Researcher: The target is a DUF3284 domain-containing protein from Streptococcus, and the binder is a small designed protein.
Target sequence: MIISAEGDVSIHHCFEAMLISLQEDYRQNTLRQLSRDDIKAGINYVKHYGKYKERTVRVLITALEAPQLYTACFSSNHGIKELAYQLEALGENRTRITYSYDYHPLDIFQKANQFIVGKLFKKSLERQSQAQLAALIQYAKQLQQPSSL
Starting binder sequence: MSEAERIYRAAVRRVKNAERSVEDQLLSGPGPFSKVSTPRFYREVRRDGRKFLDSVAEKLEKALK

Backbone model:
């Protein structure tokens, strides 16, 4: 899956929004703080999700190349997701963010599930991913212009 | 009709399993932004799964007369 969005915000604030989000996700899942100086490729943690936090996935940050590249790998017993955020400055205060991922099911049963997801839910997944990307851009705008009421 | 029932029940299981696996594909990165419109997304997924199952049932009825 590949989608993109543009916003009237600097590339640096977009990347900053991603780093802040990573710090919060790390804290929520590990109950430890990830300092800004410790944010680098190779960071990994277990993320808990589902209604009762019964499901787990290992998160590995594979690249952090400020301000243009953020990549991660999410590994579970069902599959491996590889995602990338690629940022392009279109001007001093305009940025394009491209989000992409590949999903690799680990067995034939999960491969059948992925086929159904691709046939029935692709449009909803793209819409949800687009909404998340738009929210990221909106948060970056708030970081750039925090004084307004 | 046993064949049609078997086909339909298999479709139900596959859709339910796919609905459960879709969360793994929503793990897209930054935490606060992953929650945007999540309840609406799950409603849409369940609706589209149900629509597909209804379509399967209709096609099976036509094939059997």
């Amino acid at each position: 899956m590949i989608i993109s969005a543009e916003g009237d915000v600097s590339i640096h604030h977009c990347f900053e929004a991603m780093l802040i989000s990573l710090q919060e996700d790390y804290r929520q899942n590990t109950l430890r703080q990830l300092s800004r100086d410790d944010i680098k490729a190779g960071i990994n943690y277990v993320k808990h999700y589902g209604k009762y936090k019964e499901r787990t996935v290992r998160v590995l940050i594979t690249a952090l190349e400020a301000p243009q590249l953020y990549t991660a790998c999410f590994s579970s017993n069902h599959g491996i997701k590889e995602l990338a955020y690629q940022l392009e400055a279109l001007g001093e205060n305009r940025t394009r963010i491209t989000y992409s991922y590949d999903y690799h099911p680990l067995d034939i049963f999960q491969k059948a599930n992925q086929f159904i997801v691709g046939k029935l839910f692709k449009k909803s997944l793209e819409r949800q991913s687009q909404a998340q990307l738009a929210a990221l851009i909106q948060y970056a705008k708030q970081l750039q212009q925090p004084s307004s009421l | 009709m046993s064949e049609a029932e078997r086909i339909y029940r298999a479709a139900v299981r596959r859709v339910k399993n796919a609905e459960r696996s879709v969360e793994d594909q929503l793990l897209s990165g930054p935490g606060p932004f992953s929650k945007v419109s999540t309840p609406r997304f799950y409603r849409e997924v369940r609706r589209d799964g149900r629509k597909f199952l209804d379509s399967v049932a209709e096609k099976l009825e036509k094939a059997l007369k």

Modeller: Every structure and outcome discussed here is a structure prediction model's reading of the interface, not something measured in a laboratory.

Researcher: The first trial pairs V15F, in helix 1, with F33I, in the loop between the helices. Would this variant bind the target weaker than the starting design, or stronger?

Modeller: Much weaker, by prediction. In the starting design, the binder's Val15 only grazes the target's Leu120 and Phe121, while its Phe33 sits against the target's Ser21, Ala135, Leu136 and Tyr139. With both mutations, the model no longer settles on a trustworthy placement, so there are no new contacts to compare. The added bulk at position 15 may be hard to accommodate, but the pair doesn't show which mutation does the damage. The starting design remains the running best.

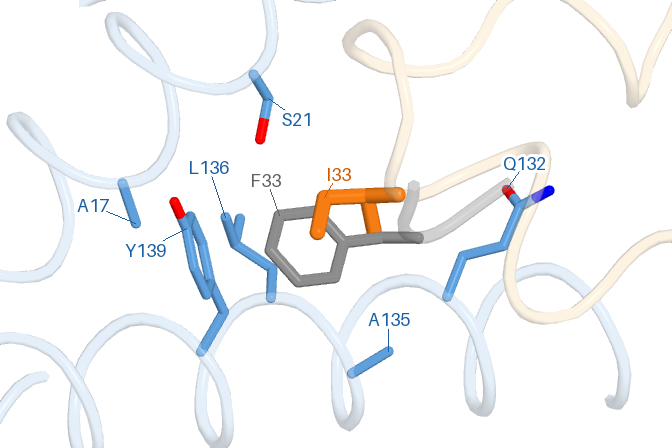
F33I in close-up, with the old side chain in gray, the new one in orange, and the target's Ala17, Ser21, Gln132, Ala135, Leu136 and Tyr139 in blue. These views use one predicted model apiece and draw its polar contacts as dashes; some don't hold up in repeat predictions, and the text doesn't count them.

Researcher: Next come A18G, in helix 1, and T38I, near the end of the loop. Where does that variant land relative to the running best?

Modeller: Far below it, according to the prediction. Ala18 of the binder rests on the target's Ile116, and Thr38 lightly meets the target's Gln128. Again the model finds no placement it can trust. Glycine tends to loosen a helix, which may contribute here, though T38I changes at the same time and can't be ruled out. The starting design is kept.

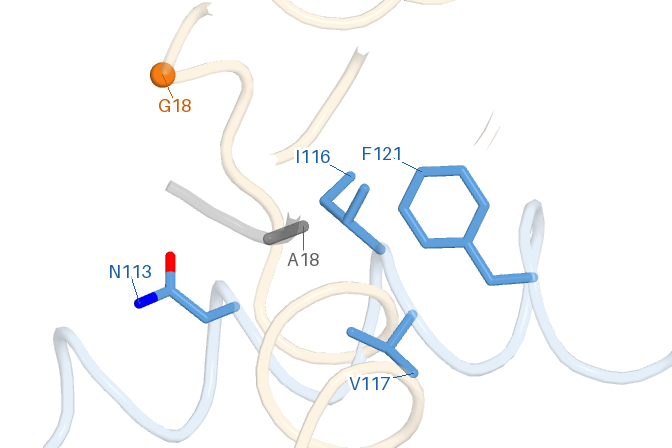
A18G, with the variant laid onto the earlier design's pose, beside the target's Asn113, Ile116, Val117 and Phe121.

Researcher: Position 33 comes up again, this time as F33L, together with T38Y. Is the variant predicted to be an improvement on the running best?

Modeller: No, it is predicted to be roughly equal. Leu33 keeps its contact with the target's Ala135 and Leu136 but gives up Ser21 and Tyr139. Tyr38, meanwhile, lies against the target's Gln128 and hydrogen-bonds to Gln132. The binder's Pro30 also loses its contacts with the target's Met18 and Tyr85. The larger, polar tyrosine may offset what the smaller leucine gives up, but that is only an inference. The starting design is still the one to build on.

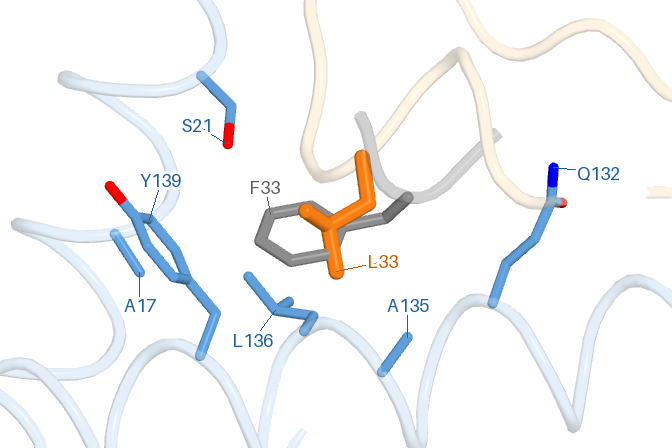
F33L in close-up, with the target's Ala17, Ser21, Gln132, Ala135, Leu136 and Tyr139.

Researcher: Two more loop mutations: P32I and S37G. Would the variant bind the target weaker than the running best, or stronger?

Modeller: Stronger, most likely, in the model's view. Pro32 touches the target's Ser21. Ile32 keeps that contact, adds a backbone hydrogen bond to Ser21, and reaches the target's Tyr139. Position 37 brushes the target's Gln128 both before and after. Nearby, the binder's Thr38 gains a hydrogen bond to that same Gln128. Isoleucine's greasy side chain probably covers the surface better than proline's compact ring, although S37G may also help. Both mutations are carried forward, so the running best now has Ile32 and Gly37.

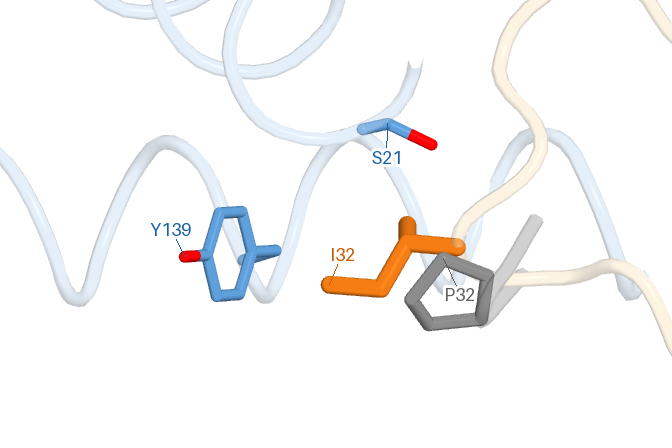
P32I in close-up, with the target's Ser21 and Tyr139.

Researcher: On that new background, helix 2 is changed by E44L and G49R. Where does the variant land?

Modeller: Below the running best, by prediction. Glu44 forms a salt bridge with the target's Arg127 and a hydrogen bond to its Ser124. Leu44 loses both and only skims Ser124. Position 49 stays at the edge, near the target's Phe121, whether it is glycine or arginine. An uncharged leucine can't pair with Arg127, which is a likely reason for the drop, though G49R isn't tested separately. The design with Ile32 and Gly37 stands.

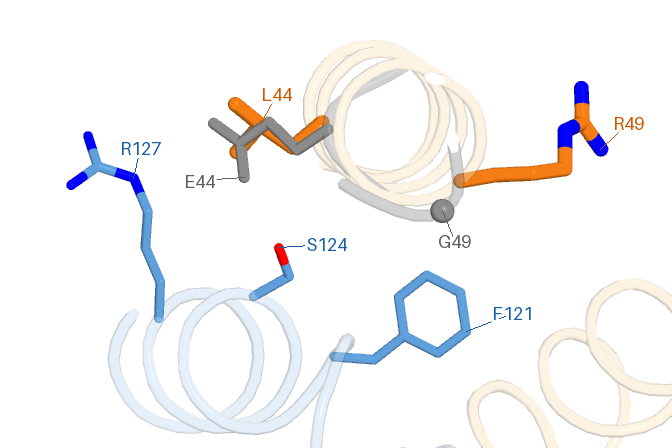
E44L and G49R in close-up, with the target's Phe121, Ser124 and Arg127.

Researcher: Back in helix 1, the mutations are E19D and Q25Y. Is this variant predicted to improve on the running best?

Modeller: No, it is predicted to be a large step backward. Asp19 mostly loses the contact that Glu19 makes with the target's Phe121. Tyr25 keeps the backbone hydrogen bond to Lys81 and the contacts with Tyr101, Tyr103 and Leu125, and it adds Gln114 and Val117. What it loses is glutamine's hydrogen bond to Tyr101. Aspartate's shorter side chain may fall short of Phe121, but these contacts don't account for so large a drop. Neither mutation is kept.

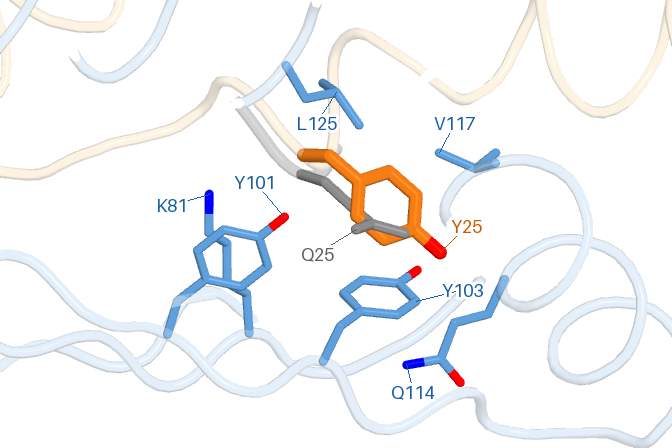
Q25Y in close-up, with the target's Lys81, Tyr101, Tyr103, Gln114, Val117 and Leu125.

Researcher: The loop again: S28Y, just after helix 1, and G37L. Would this variant bind the target weaker than the running best, or stronger?

Modeller: Stronger, the model expects. Ser28 makes only glancing contact with the target. Tyr28 settles against Tyr49, Val57, Phe74 and Lys81, and its backbone hydrogen-bonds to Lys81. Leu37 now rests on the target's Gln128, which Gly37 merely grazed. The binder's Asp24 does lose a hydrogen bond to Tyr49. A large aromatic side chain probably suits this partly greasy patch, but the gain belongs to the pair. Both are adopted, so the running best now carries Tyr28, Ile32 and Leu37.

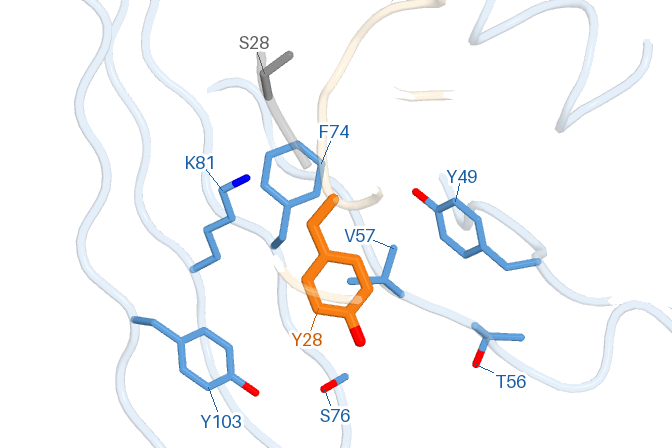
S28Y, with the old binder laid onto the new pose, beside the target's Tyr49, Thr56, Val57, Phe74, Ser76, Lys81 and Tyr103.

Researcher: Now L26Q, near the end of helix 1, with E44D in helix 2. Where does it land relative to the running best?

Modeller: Far below it, in the prediction. Leu26 lies against the target's Leu125, Gln128 and Ser129. Gln26 keeps the first two and hydrogen-bonds to Ser129. Asp44 preserves the salt bridge with Arg127 but loses the hydrogen bond to Ser124. Putting a polar side chain beside Leu125 may cost more than one hydrogen bond returns, and aspartate is also shorter than glutamate. The two effects can't be separated, and the running best is unchanged.

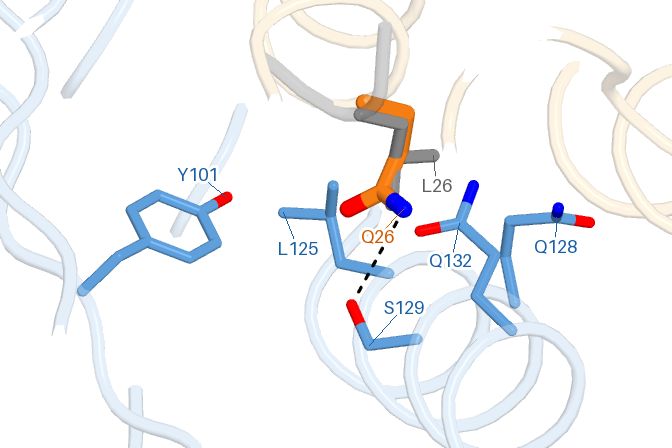
L26Q in close-up, with the target's Tyr101, Leu125, Gln128, Ser129 and Gln132.

Researcher: The next pair is L27E, at the end of helix 1, and G31L, in the loop. Is an improvement predicted?

Modeller: No, a step backward is predicted. Glu27 still lies against the target's Tyr49 but loses the backbone hydrogen bond that Leu27 makes there. Leu31 gains contact with the target's Met18, Ser21 and Tyr85, while Gly31's backbone hydrogen bond to Lys47 disappears. The salt bridge between the binder's Glu23 and the target's Arg55 goes too. The new greasy contacts evidently don't compensate in the model, perhaps because leucine is bulkier than glycine and disturbs the loop. Tyr28, Ile32 and Leu37 stay as they are, with nothing added.

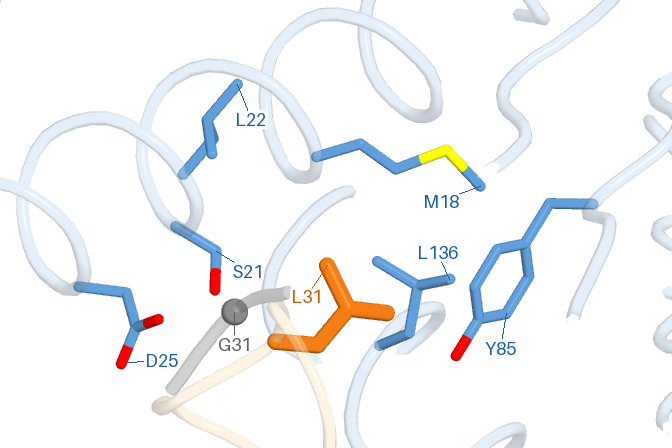
G31L in close-up, with the target's Met18, Ser21, Leu22, Asp25, Tyr85 and Leu136.

Researcher: Position 27 is tried with an aromatic residue, L27F, alongside E19W. Would that bind the target weaker than the running best, or stronger?

Modeller: Much weaker, the prediction says. Trp19 hardly meets the target's Phe121, which Glu19 covers. Phe27 remains against Tyr49 but without the backbone hydrogen bond. The binder's Asp24 gains a hydrogen bond to Tyr49, and that doesn't rescue the variant. Tryptophan is much larger than glutamate and may not fit beside Phe121, but L27F could share the blame. The variant is dropped.

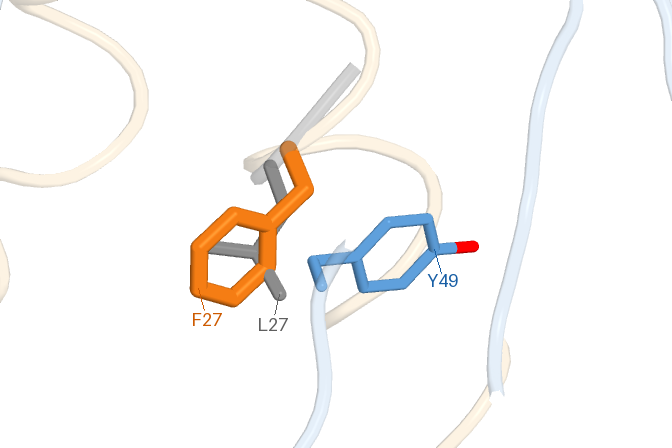
L27F in close-up, with the target's Tyr49.

Researcher: S21E, in the middle of helix 1, is combined with T38L. Where does the variant land?

Modeller: Far below the running best, as modelled. The binder's Ser21 has only light contacts, whereas Glu21 hydrogen-bonds to the target's His78 and Tyr103 and touches Val117. On the other side, Thr38 has backbone and side-chain hydrogen bonds to the target's Gln128, and Leu38 loses both. Leucine's side chain can't hydrogen-bond, so that loss is a plausible part of the cause. Still, the gains at position 21 make the size of the drop hard to explain. The running best holds.

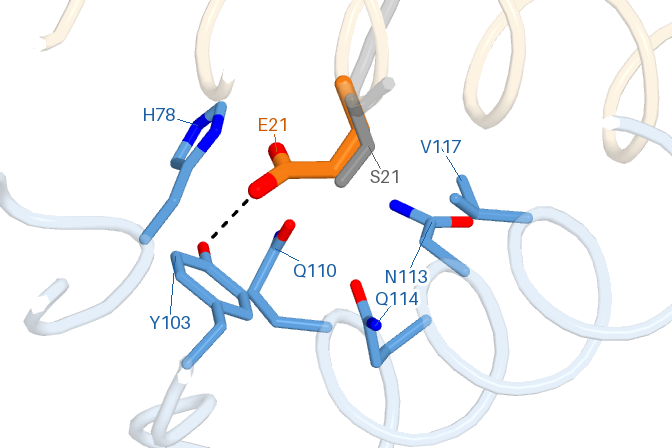
S21E in close-up, with the target's His78, Tyr103, Gln110, Asn113, Gln114 and Val117.

Researcher: One mutation in each helix: D24G in helix 1 and F52Y in helix 2. Is the variant predicted to be better than the running best?

Modeller: No, it is predicted to be far worse. Asp24 forms a salt bridge with the target's Arg55, and Gly24 has no lasting contact with the target at all. Tyr52 still sits on Leu120, just as Phe52 does. The lost negative charge opposite Arg55 is the clearest difference, so it is the likelier cause, though F52Y isn't cleared. Asp24 and Phe52 are retained.

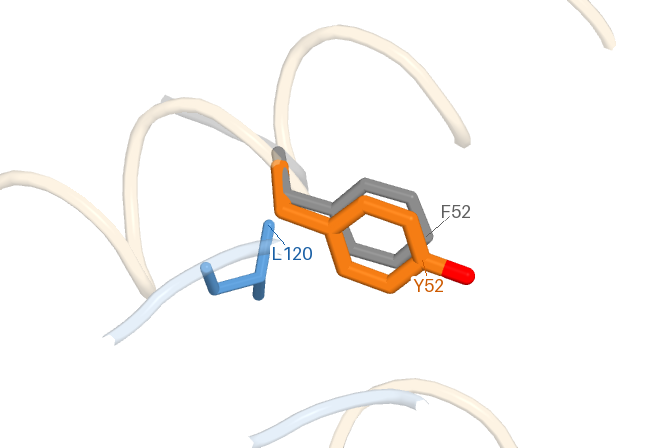
F52Y in close-up, with the target's Leu120.

Researcher: Positions 26 and 31 are changed together, as L26T and G31K. Would the variant bind the target weaker than the running best, or stronger?

Modeller: Much weaker, most likely, in the prediction. Thr26 keeps the target's Gln128 and gains a backbone hydrogen bond to Gln132, but it loses Leu125 and Ser129. Lys31 finds new partners: a backbone hydrogen bond to Ser21, a hydrogen bond to Gln28 and contact with Asp25. It gives up the backbone hydrogen bond to Lys47. Threonine is smaller and less greasy than leucine, which may leave Leu125 poorly covered. The running best goes on unaltered.

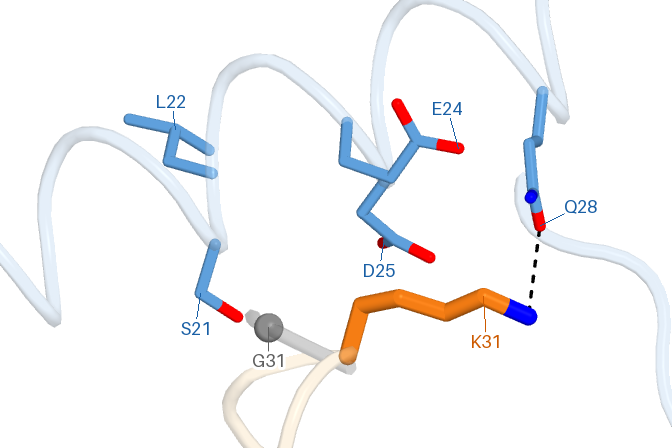
G31K in close-up, with the target's Ser21, Leu22, Glu24, Asp25 and Gln28.

Researcher: In helix 2, F41R is paired with D48E. Where does that put the variant?

Modeller: Far below the running best, by the model's estimate. Phe41 lies against the target's Ser124 and Gln128. Arg41 keeps Gln128, loses Ser124, and sits near the target's Arg127. Glu48 touches Phe121 much as Asp48 does. Two positive charges close together repel, so F41R looks the more likely problem, although the pair leaves some doubt. Neither is carried forward.

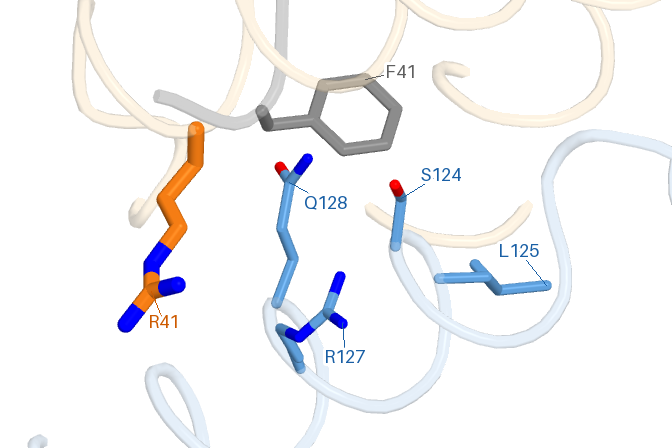
F41R in close-up, with the target's Ser124, Leu125, Arg127 and Gln128.

Researcher: Two loop positions are given different aromatic residues: F33W and L37F. Is this predicted to be an improvement on the running best?

Modeller: No, the two are predicted to be roughly equal. Trp33 stays on the target's Ser21, Ala135 and Leu136, gains Ala17, Met18 and Tyr85, including a hydrogen bond to Tyr85, and loses Tyr139. Phe37 keeps Leu37's contact with Gln128. Elsewhere, the binder's Glu23 loses its salt bridge with the target's Arg55. That lost charge pairing may cancel the wider contact from tryptophan. With no predicted gain, Phe33 and Leu37 stay.

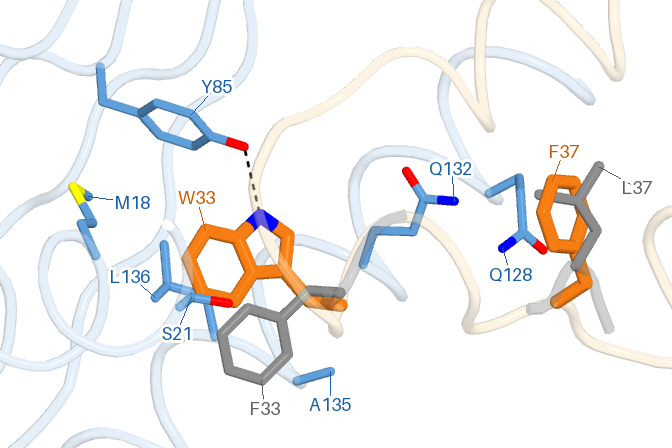
F33W and L37F in close-up, with the target's Met18, Ser21, Tyr85, Gln128, Gln132, Ala135 and Leu136.

Researcher: E19F in helix 1 now comes with G29M in the loop. Would the variant bind the target weaker than the running best, or stronger?

Modeller: Much weaker, in the model's judgment. Phe19 scarcely meets the target's Phe121. Met29 gains contact with Tyr85, Tyr99 and Gln132, but Gly29's backbone hydrogen bond to Lys47 is lost, as are the neighboring backbone hydrogen bonds from Leu27 and Tyr28. Methionine's bulk may push the loop out of its favored shape, but E19F could matter as well. The running best is the same as before.

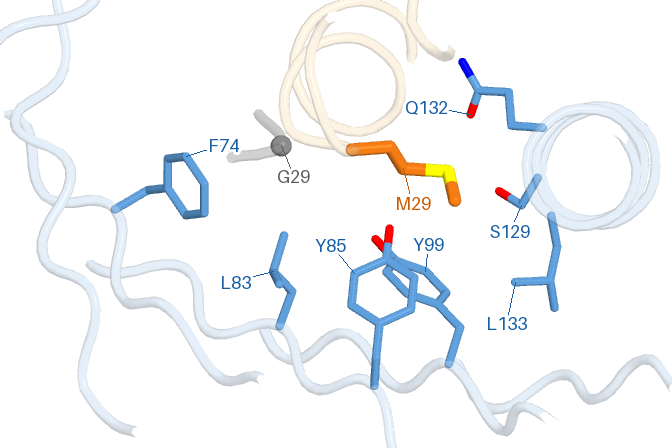
G29M in close-up, with the target's Phe74, Leu83, Tyr85, Tyr99, Ser129, Gln132 and Leu133.

Researcher: R14I, early in helix 1, is combined with E44Q. Where does the variant land relative to the running best?

Modeller: Below it, by prediction. Arg14 touches the target's Ala112 and Ile116 and hydrogen-bonds to Asn113. Ile14 keeps only Ile116. Gln44 loses Glu44's salt bridge with Arg127 and its hydrogen bond to Ser124, leaving faint contact with both. Glutamine is close to glutamate in size but has no charge, so the missing charge may matter, with R14I possibly adding to the loss. Arg14 and Glu44 remain.

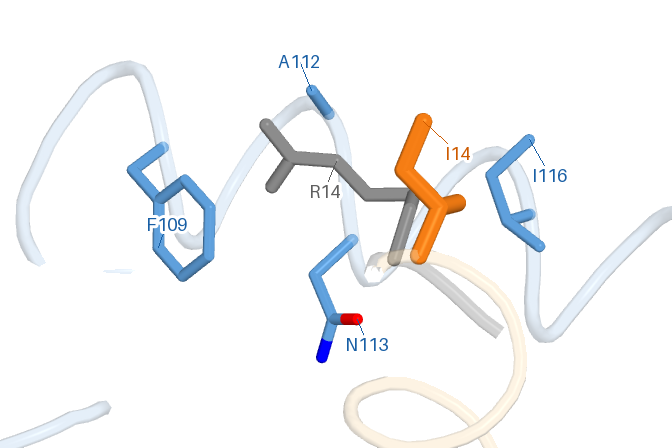
R14I in close-up, with the target's Phe109, Ala112, Asn113 and Ile116.

Researcher: L26Q returns, now with D24Q. Is that variant predicted to be an improvement?

Modeller: No, a step backward is predicted. Gln24 only brushes the target's Arg55 and His78, and Asp24's salt bridge with Arg55 is gone. Gln26 makes hydrogen bonds to the target's Tyr101, Ser129 and Gln132 while staying against Leu125 and Gln128. Even so, those extra hydrogen bonds don't bring the variant level. The loss of charge opposite Arg55 probably weighs against it, but Leu26 is replaced too. The running best keeps both original residues.

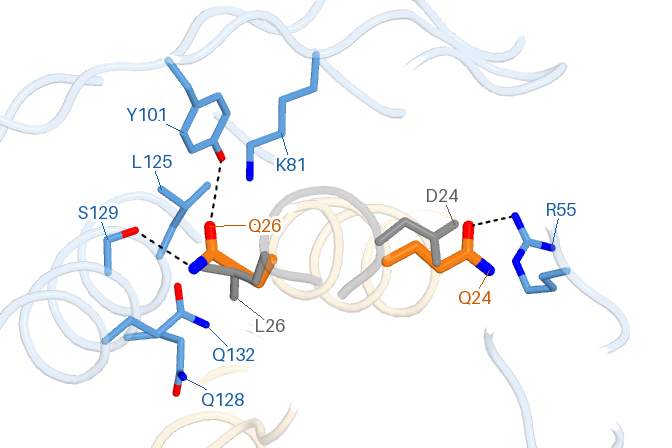
L26Q and D24Q in close-up, with the target's Arg55, Lys81, Tyr101, Leu125, Gln128, Ser129 and Gln132.

Researcher: Then V22Y and E23R, side by side in helix 1. Would the variant bind the target weaker than the running best, or stronger?

Modeller: Much weaker, by prediction. Tyr22 keeps Val22's contacts with the target's Val117, Phe121 and Leu125, and adds Ser124 along with hydrogen bonds to Ser124 and Leu125. Arg23 loses Glu23's salt bridge with Arg55 and finds no lasting contact. Reversing the charge opposite Arg55 is probably harmful, though tyrosine's extra bulk may also play a part. The running best is retained.

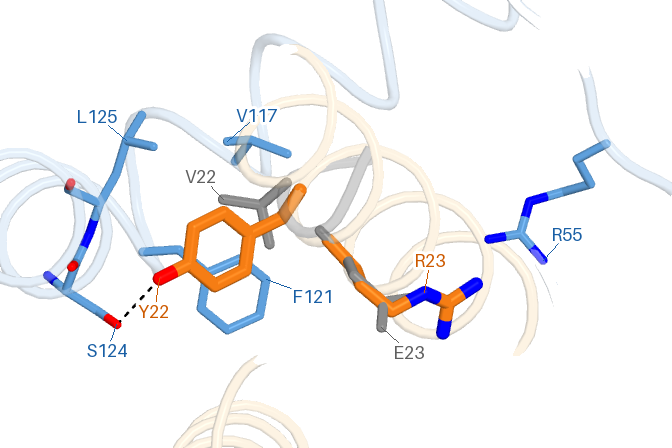
V22Y and E23R in close-up, with the target's Arg55, Val117, Phe121, Ser124 and Leu125.

Researcher: Which design is the overall best, then?

Modeller: The one carrying S28Y, P32I and S37L relative to the start. It is predicted to be far better than the starting design, with a confidently modelled interface.
Final binder sequence: MSEAERIYRAAVRRVKNAERSVEDQLLYGPGIFSKVLTPRFYREVRRDGRKFLDSVAEKLEKALK

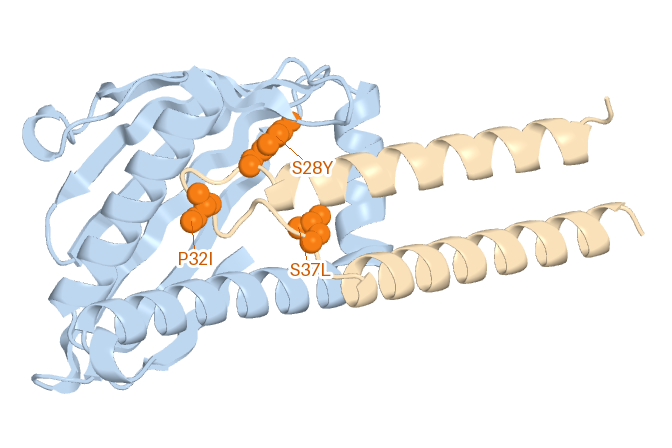
The whole final complex, with the target in pale blue, the binder in pale orange, and the side chains that differ from the start shown as orange spheres.

Researcher: What does this target want from a binder?

Modeller: The predictions favor a greasy core ringed by well-placed charges. In helix 1, Leu26 suits the surface around the target's Leu125, and polar replacements there always come with a predicted loss. Val22 and Ala18 also lie along this greasy strip. In helix 2, Phe41 and Phe52 extend it, and a positive charge at 41 looks risky near Arg127.

Negative side chains belong opposite the target's arginines: Asp24 and Glu23 facing Arg55, and Glu44 facing Arg127. Every variant that removes one of these charges is predicted to be weaker. At 44, even the shorter aspartate appears in a losing pair. Glu19 is best left alone, since aspartate, tryptophan and phenylalanine all accompany large predicted losses.

In the loop, the favored set is a large aromatic at 28, a greasy residue at 32 and leucine at 37, where phenylalanine also looks tolerable. Position 33 accepts phenylalanine, leucine or tryptophan in pairs that hold level, while isoleucine appears only in a failing one. Threonine at 38 can hydrogen-bond to Gln128, and tyrosine is tolerated, but greasy isoleucine and leucine sit in losing pairs. Glycines 29 and 31 are worth keeping, as their backbones bond to Lys47 and bulkier residues bring predicted losses.

The main caution is that mutations came in pairs, so blame or credit for any single one is provisional. New contacts alone are also a poor guide: several variants gain hydrogen bonds and are still predicted to bind less well.